Interviewer: The target is a bacterial sulfurtransferase TusA family protein: MSFLDITGDVCPMTLVRVRMALEQVGPGQELEILMAPGEPVASIPRTLRDEGHEVVSVERDGGAFRVRVRKKA

The starting nanobody, numbered sequentially along its chain, is: QVQLQESGGGLVQAGGSLRLSCAVSGSTFIPDDMGWYRQAPGKQREFVASIEKGGTTIYRDSVKGRFTISRDNAKNTVYLQMNSLKPEDTAVYYCNALVIYGYDVVDVGLYWGQGTQVTVSS

Co-folded model of the target and the binder:
């Protein structure tokens, strides 16, 4: 499982980095993303789901959110 | 209607302190997370700090040790104590509130205040 930490990034770089990381992930494989509360978690999981990926889980981790996404086939 | 109202911004010399407050009105919910973002002229809005309903905090690395976030759930208010201020902390500081509406965590409401100016002179 690939991992990406975007807690230090700003919009739009947050989504850009997520998309770049997903390019390195094979279809049906998972990416784990650590993101700040607020703007990233309010938009990124929804955006990825709208693009056809599966949001497997969203869990809290030390004040951040840990999001697992399965890349679409 | 949910409204967020910031206060406490101003002009301060480097090394000084300010305390920001943000009160949430128009909601019967206590927000799941409250926090602060900031935006300097010509830059994009960036995360500063956030605090969960239960008190767990997260900070941007560049403010750790200098800024402290706290909340008073009874008053539905979040505070940001900013110490050892630097010119690079100059920005409009925006309060935000995150509300998770249901079973699916991707179903969230995100609310913003109007912003309060913090200016740190050298």

Designer: All structures and binding outcomes here come from computation, not measurement.

Interviewer: The first mutant combines D33A in CDR1 with S50R in CDR2. What happens?

Designer: The modelled interface deteriorates sharply, leaving no reliable pose. In the parent, both residues rest against target P37, and D33 forms a salt bridge with target R60. Alanine gives up that charge, while arginine may crowd P37. Either could be responsible.

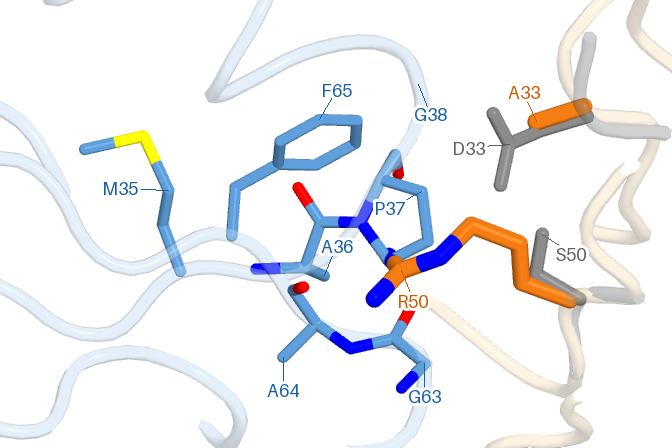
S50R and D33A overlaid on the parent's pose near target P37, with old side chains gray, new ones orange and target residues blue. Dashes in these pictures mark polar contacts in a single prediction; some don't hold up in repeat predictions, and the text doesn't count them.

Interviewer: What about L98Y in CDR3?

Designer: It is predicted to be very damaging. The leucine nestles against target V41 and F65, whereas the mutant cannot be placed with confidence. Tyrosine's larger ring and polar hydroxyl may fit poorly against this hydrophobic patch.

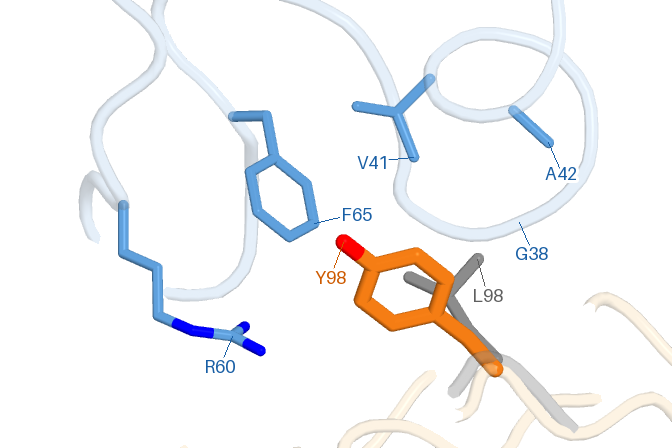
L98Y overlaid on the parent's pose, with target V41, A42 and F65.

Interviewer: And T57W in CDR2 together with L110S in CDR3?

Designer: The modelled interface deteriorates, and the pose becomes uncertain. T57 only grazes target G62 and G63, but L110 lies across target G38, E39 and A42. Serine probably sacrifices that packing, though the bulky tryptophan could also contribute.

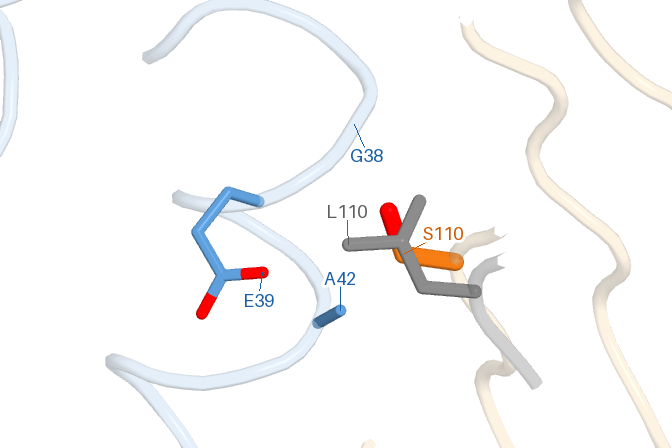
L110S beside target G38, E39 and A42.

Interviewer: How does E52D in CDR2 fare?

Designer: The substitution is predicted to be damaging, with no dependable pose. E52 lies along target R60 and forms a salt bridge with it. Aspartate keeps the charge but is one methylene shorter, so reach seems to matter.

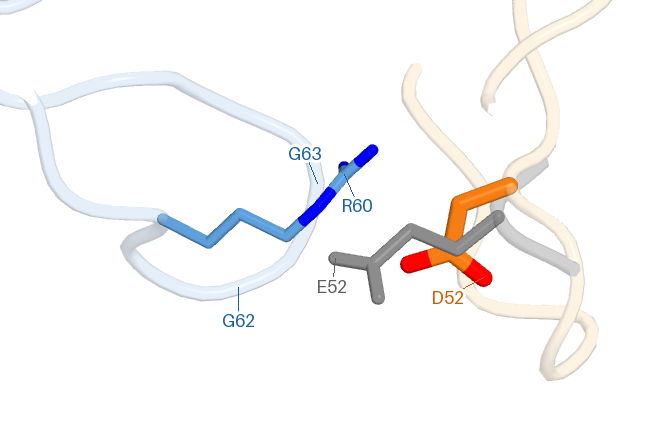
E52D with target R60, G62 and G63.

Interviewer: What does D104L do in CDR3?

Designer: The modelled interface deteriorates. The parent's aspartate pairs with the positive charge of target R49, which leucine cannot do. That loss may be why the mutant has no convincing placement.

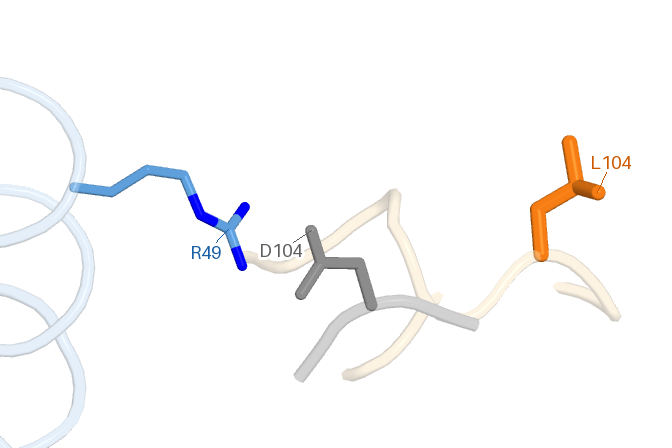
D104L overlaid on the parent's pose beside target R49.

Interviewer: Suppose D104E is combined with its neighbor V105I?

Designer: That pair is predicted to be damaging, and its pose is unreliable. D104 bridges to target R49, while V105 touches target V58. Both substitutions preserve the chemistry but add a carbon, which might upset the loop's fit. Their effects cannot be separated.

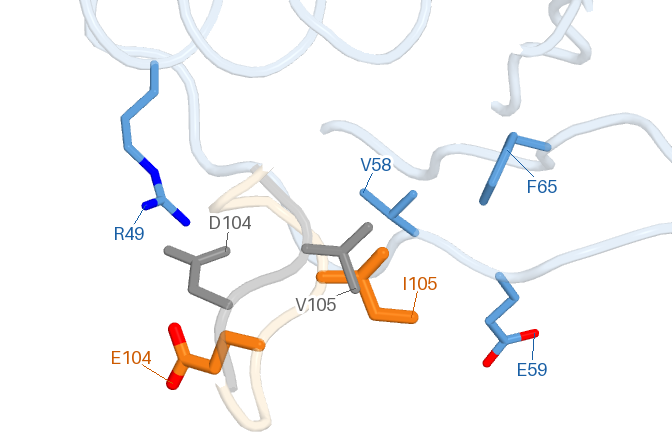
V105I and D104E with target R49, V58 and F65.

Interviewer: What about L98V with D107Q, both in CDR3?

Designer: The modelled interface deteriorates severely, without a trustworthy pose. Valine may fall short of target V41 and F65, which L98 reaches. Alongside the tyrosine result, that suggests a need for leucine's size and shape. However, D107 brushes target R46, and removing its charge may matter too.

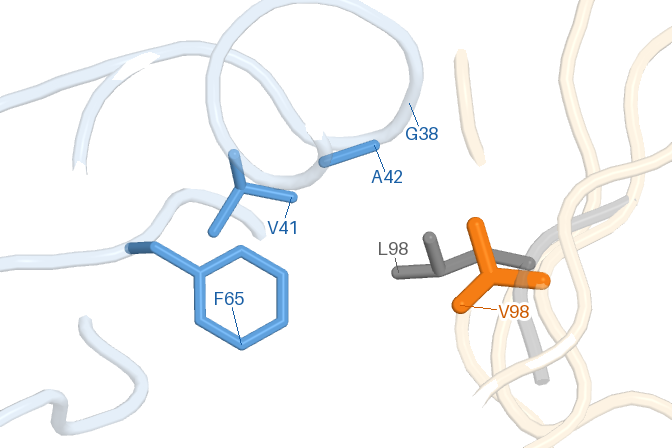
L98V overlaid on the parent's pose near target V41 and F65.

Interviewer: How does I58L in CDR2 compare?

Designer: It is predicted to be advantageous, and this mutant becomes the parent. Isoleucine contacts target P37, G63 and A64, while leucine keeps only G63 and A64. The contacts therefore don't explain the gain, although the different branching may sit more comfortably on this loop.

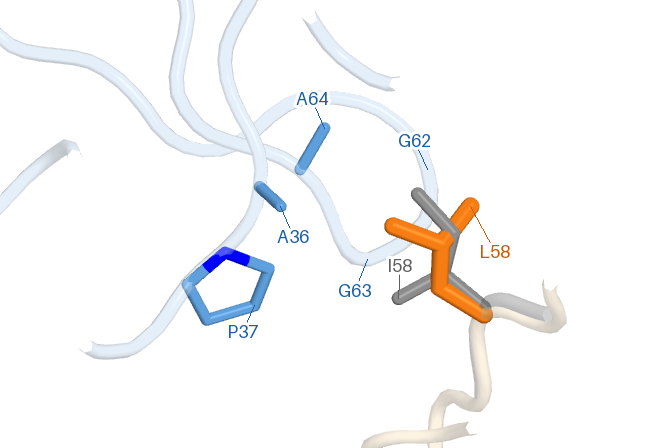
I58L with target P37, G63 and A64.

Interviewer: And V106T in CDR3?

Designer: It is predicted to be tolerated, with essentially no change, so the parent keeps valine. The similarly shaped threonine preserves the packing against target P45 and R49 and the backbone hydrogen bond to target R46. It adds a hydrogen bond to R49, perhaps offset by the cost of taking its hydroxyl out of water.

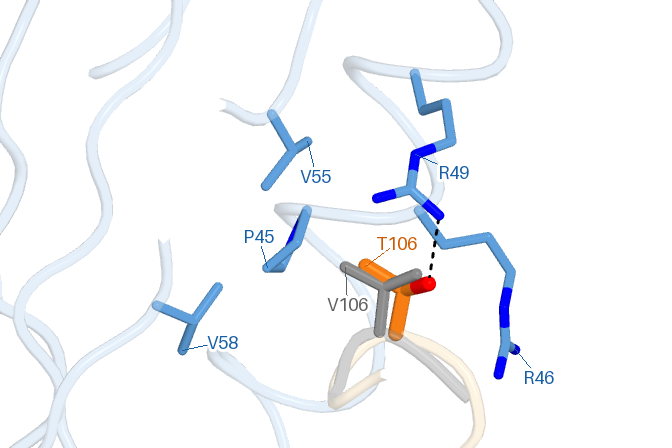
V106T beside target P45, R46 and R49.

Interviewer: What happens with L58F and V105P together?

Designer: The modelled interface improves, and both substitutions carry forward. F58 retains target G63 and A64 and also reaches T7 and P37. P105 keeps target V58 and adds V55. Elsewhere, binder F47 gains packing against target P37 as binder D33 loses it. A broad ring plausibly covers the loops better, and proline may stiffen CDR3, but neither can be credited alone.

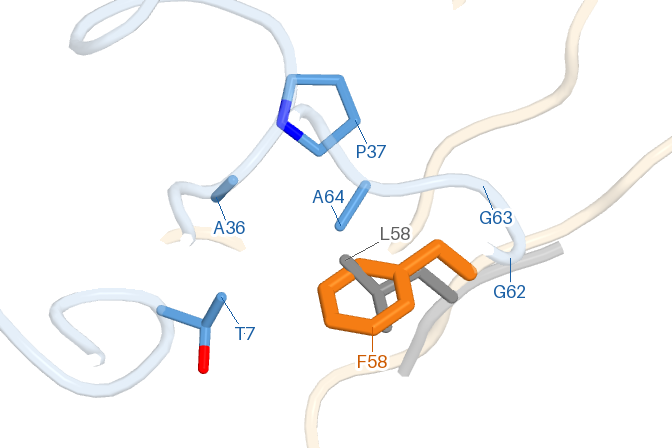
L58F with target T7, P37, G63 and A64.

Interviewer: What about D32E in CDR1?

Designer: This one is predicted to be highly damaging. D32 only skims target R60, and glutamate makes no consistent contact. The pose shifts: binder P105 picks up target S57, but framework Y37 loses its hydrogen bonds to the backbone of target P37 and E39, along with its packing against E39. The aspartate may help position the nanobody indirectly.

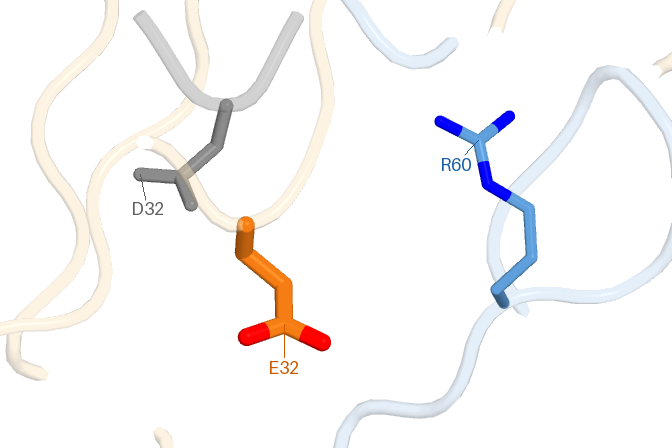
D32E near target R60.

Interviewer: And V106L paired with L110W?

Designer: The modelled interface deteriorates greatly, and no credible pose emerges. In the current parent, V106 sits among target P45, R46, R49 and V55, with a backbone hydrogen bond to R46. L110 covers target G38, E39 and A42. Both replacements are larger, so crowding at either site is plausible.

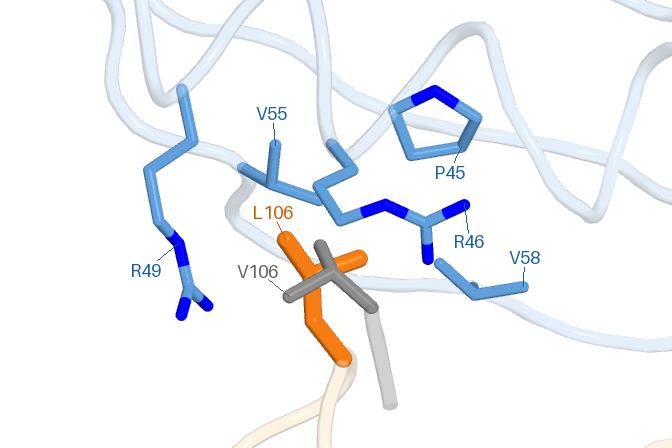
V106L among target P45, R46, R49 and V55.

Interviewer: What if those positions take V106A and L110P?

Designer: The combination is predicted to be very damaging, again with an uncertain pose. Alanine would fill less of the space by target P45 and V55. Proline would restrict the backbone and offer less surface to target G38, E39 and A42. The result doesn't single out either.

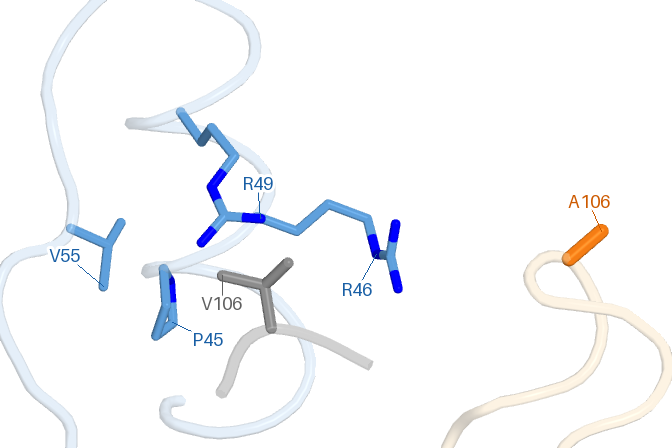
V106A overlaid on the parent's pose, with target P45, R46, R49 and V55.

Interviewer: How about T56H in CDR2?

Designer: The modelled interface deteriorates steeply. In this parent, threonine lightly touches target G62 and G63, and histidine just brushes G62. So small a contact change doesn't account for so large an effect.

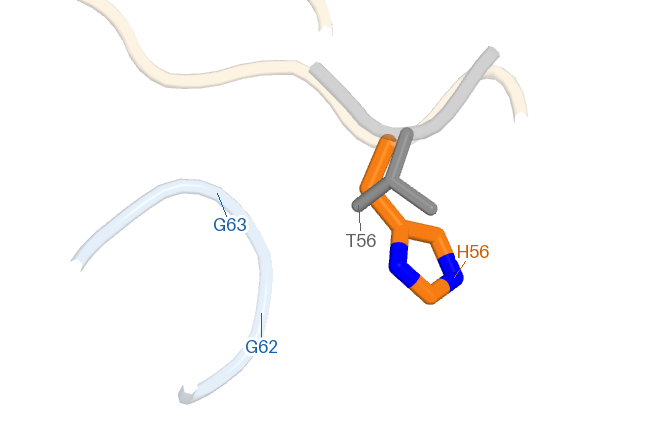
T56H beside target G62 and G63.

Interviewer: What does V108I do in CDR3?

Designer: It is predicted to be advantageous and joins the parent. Valine contacts target A42, while isoleucine extends to V41 as well, and binder L98 gains packing against target G38. The extra carbon probably fills a small hydrophobic gap along the helix.

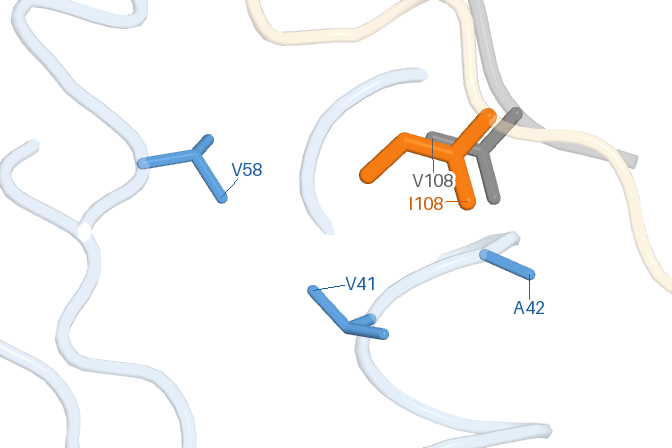
V108I with target V41, A42 and V58.

Interviewer: And D104L, now on this parent?

Designer: The modelled interface deteriorates here too. The salt bridge to target R49 disappears, and leucine makes only glancing contact with target V58. Binder V106 also loses packing against target R46. Framework Q44 gains a hydrogen bond to the backbone of target C11, apparently too little to compensate. Both leucine mutants suggest that the charge matters.

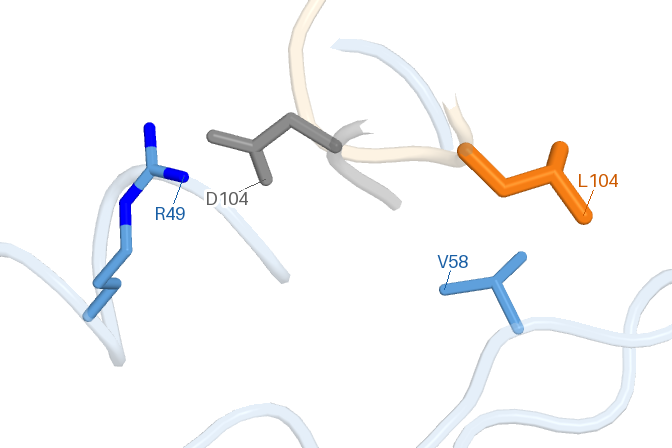
D104L with target R49 and V58.

Interviewer: What about I108Y?

Designer: It is predicted to be strongly damaging. Tyrosine keeps target V41 and A42, reaches V58 and adds a backbone hydrogen bond to R46, while binder L98 loses target G38. Despite those added contacts, the ring may be too bulky for a site that suits isoleucine.

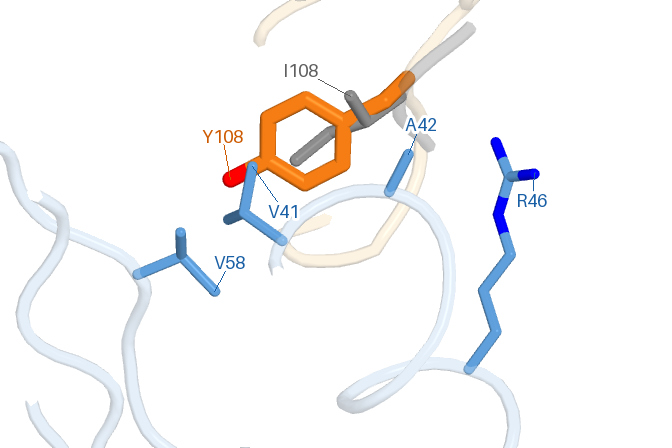
I108Y with target V41, A42, R46 and V58.

Interviewer: Which design comes out best overall?

Designer: The one carrying I58F, V105P and V108I. Its modelled interface is confident and greatly improved over the start: QVQLQESGGGLVQAGGSLRLSCAVSGSTFIPDDMGWYRQAPGKQREFVASIEKGGTTFYRDSVKGRFTISRDNAKNTVYLQMNSLKPEDTAVYYCNALVIYGYDPVDIGLYWGQGTQVTVSS

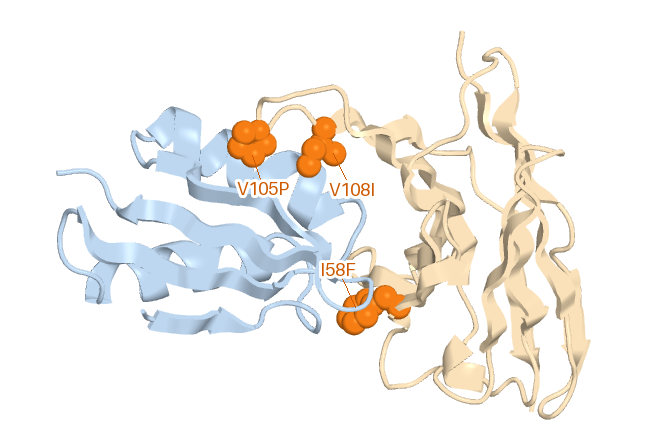
The final complex, with the target pale blue, the nanobody pale orange and side chains that differ from the start as orange spheres.

Interviewer: What does this target want from a binder?

Designer: The predictions favor acidic partners for its arginines: binder D33 and E52 for target R60, and binder D104 for target R49. Between them, they favor closely fitted hydrophobic side chains. Binder F58 covers target T7, P37, G63 and A64. In CDR3, P105 meets target V55 and V58, and I108 meets V41 and A42. Binder L98 and L110 lie by target G38, and binder I100 touches target F65. Position 106 accepts valine or threonine beside target P45 and R49.

The framework contributes too, with binder Y37, R45 and W112 gathered around target E39, and binder F47 and S50 against target P37.

The predictions argue against shortening E52, making 104 hydrophobic or putting tyrosine at 98 or 108. They also favor leaving D32 and T56 alone despite their faint contacts, and call for caution at L110, whose replacements all come in unfavorable pairs. What they reward is a closer hydrophobic fit with the salt bridges intact.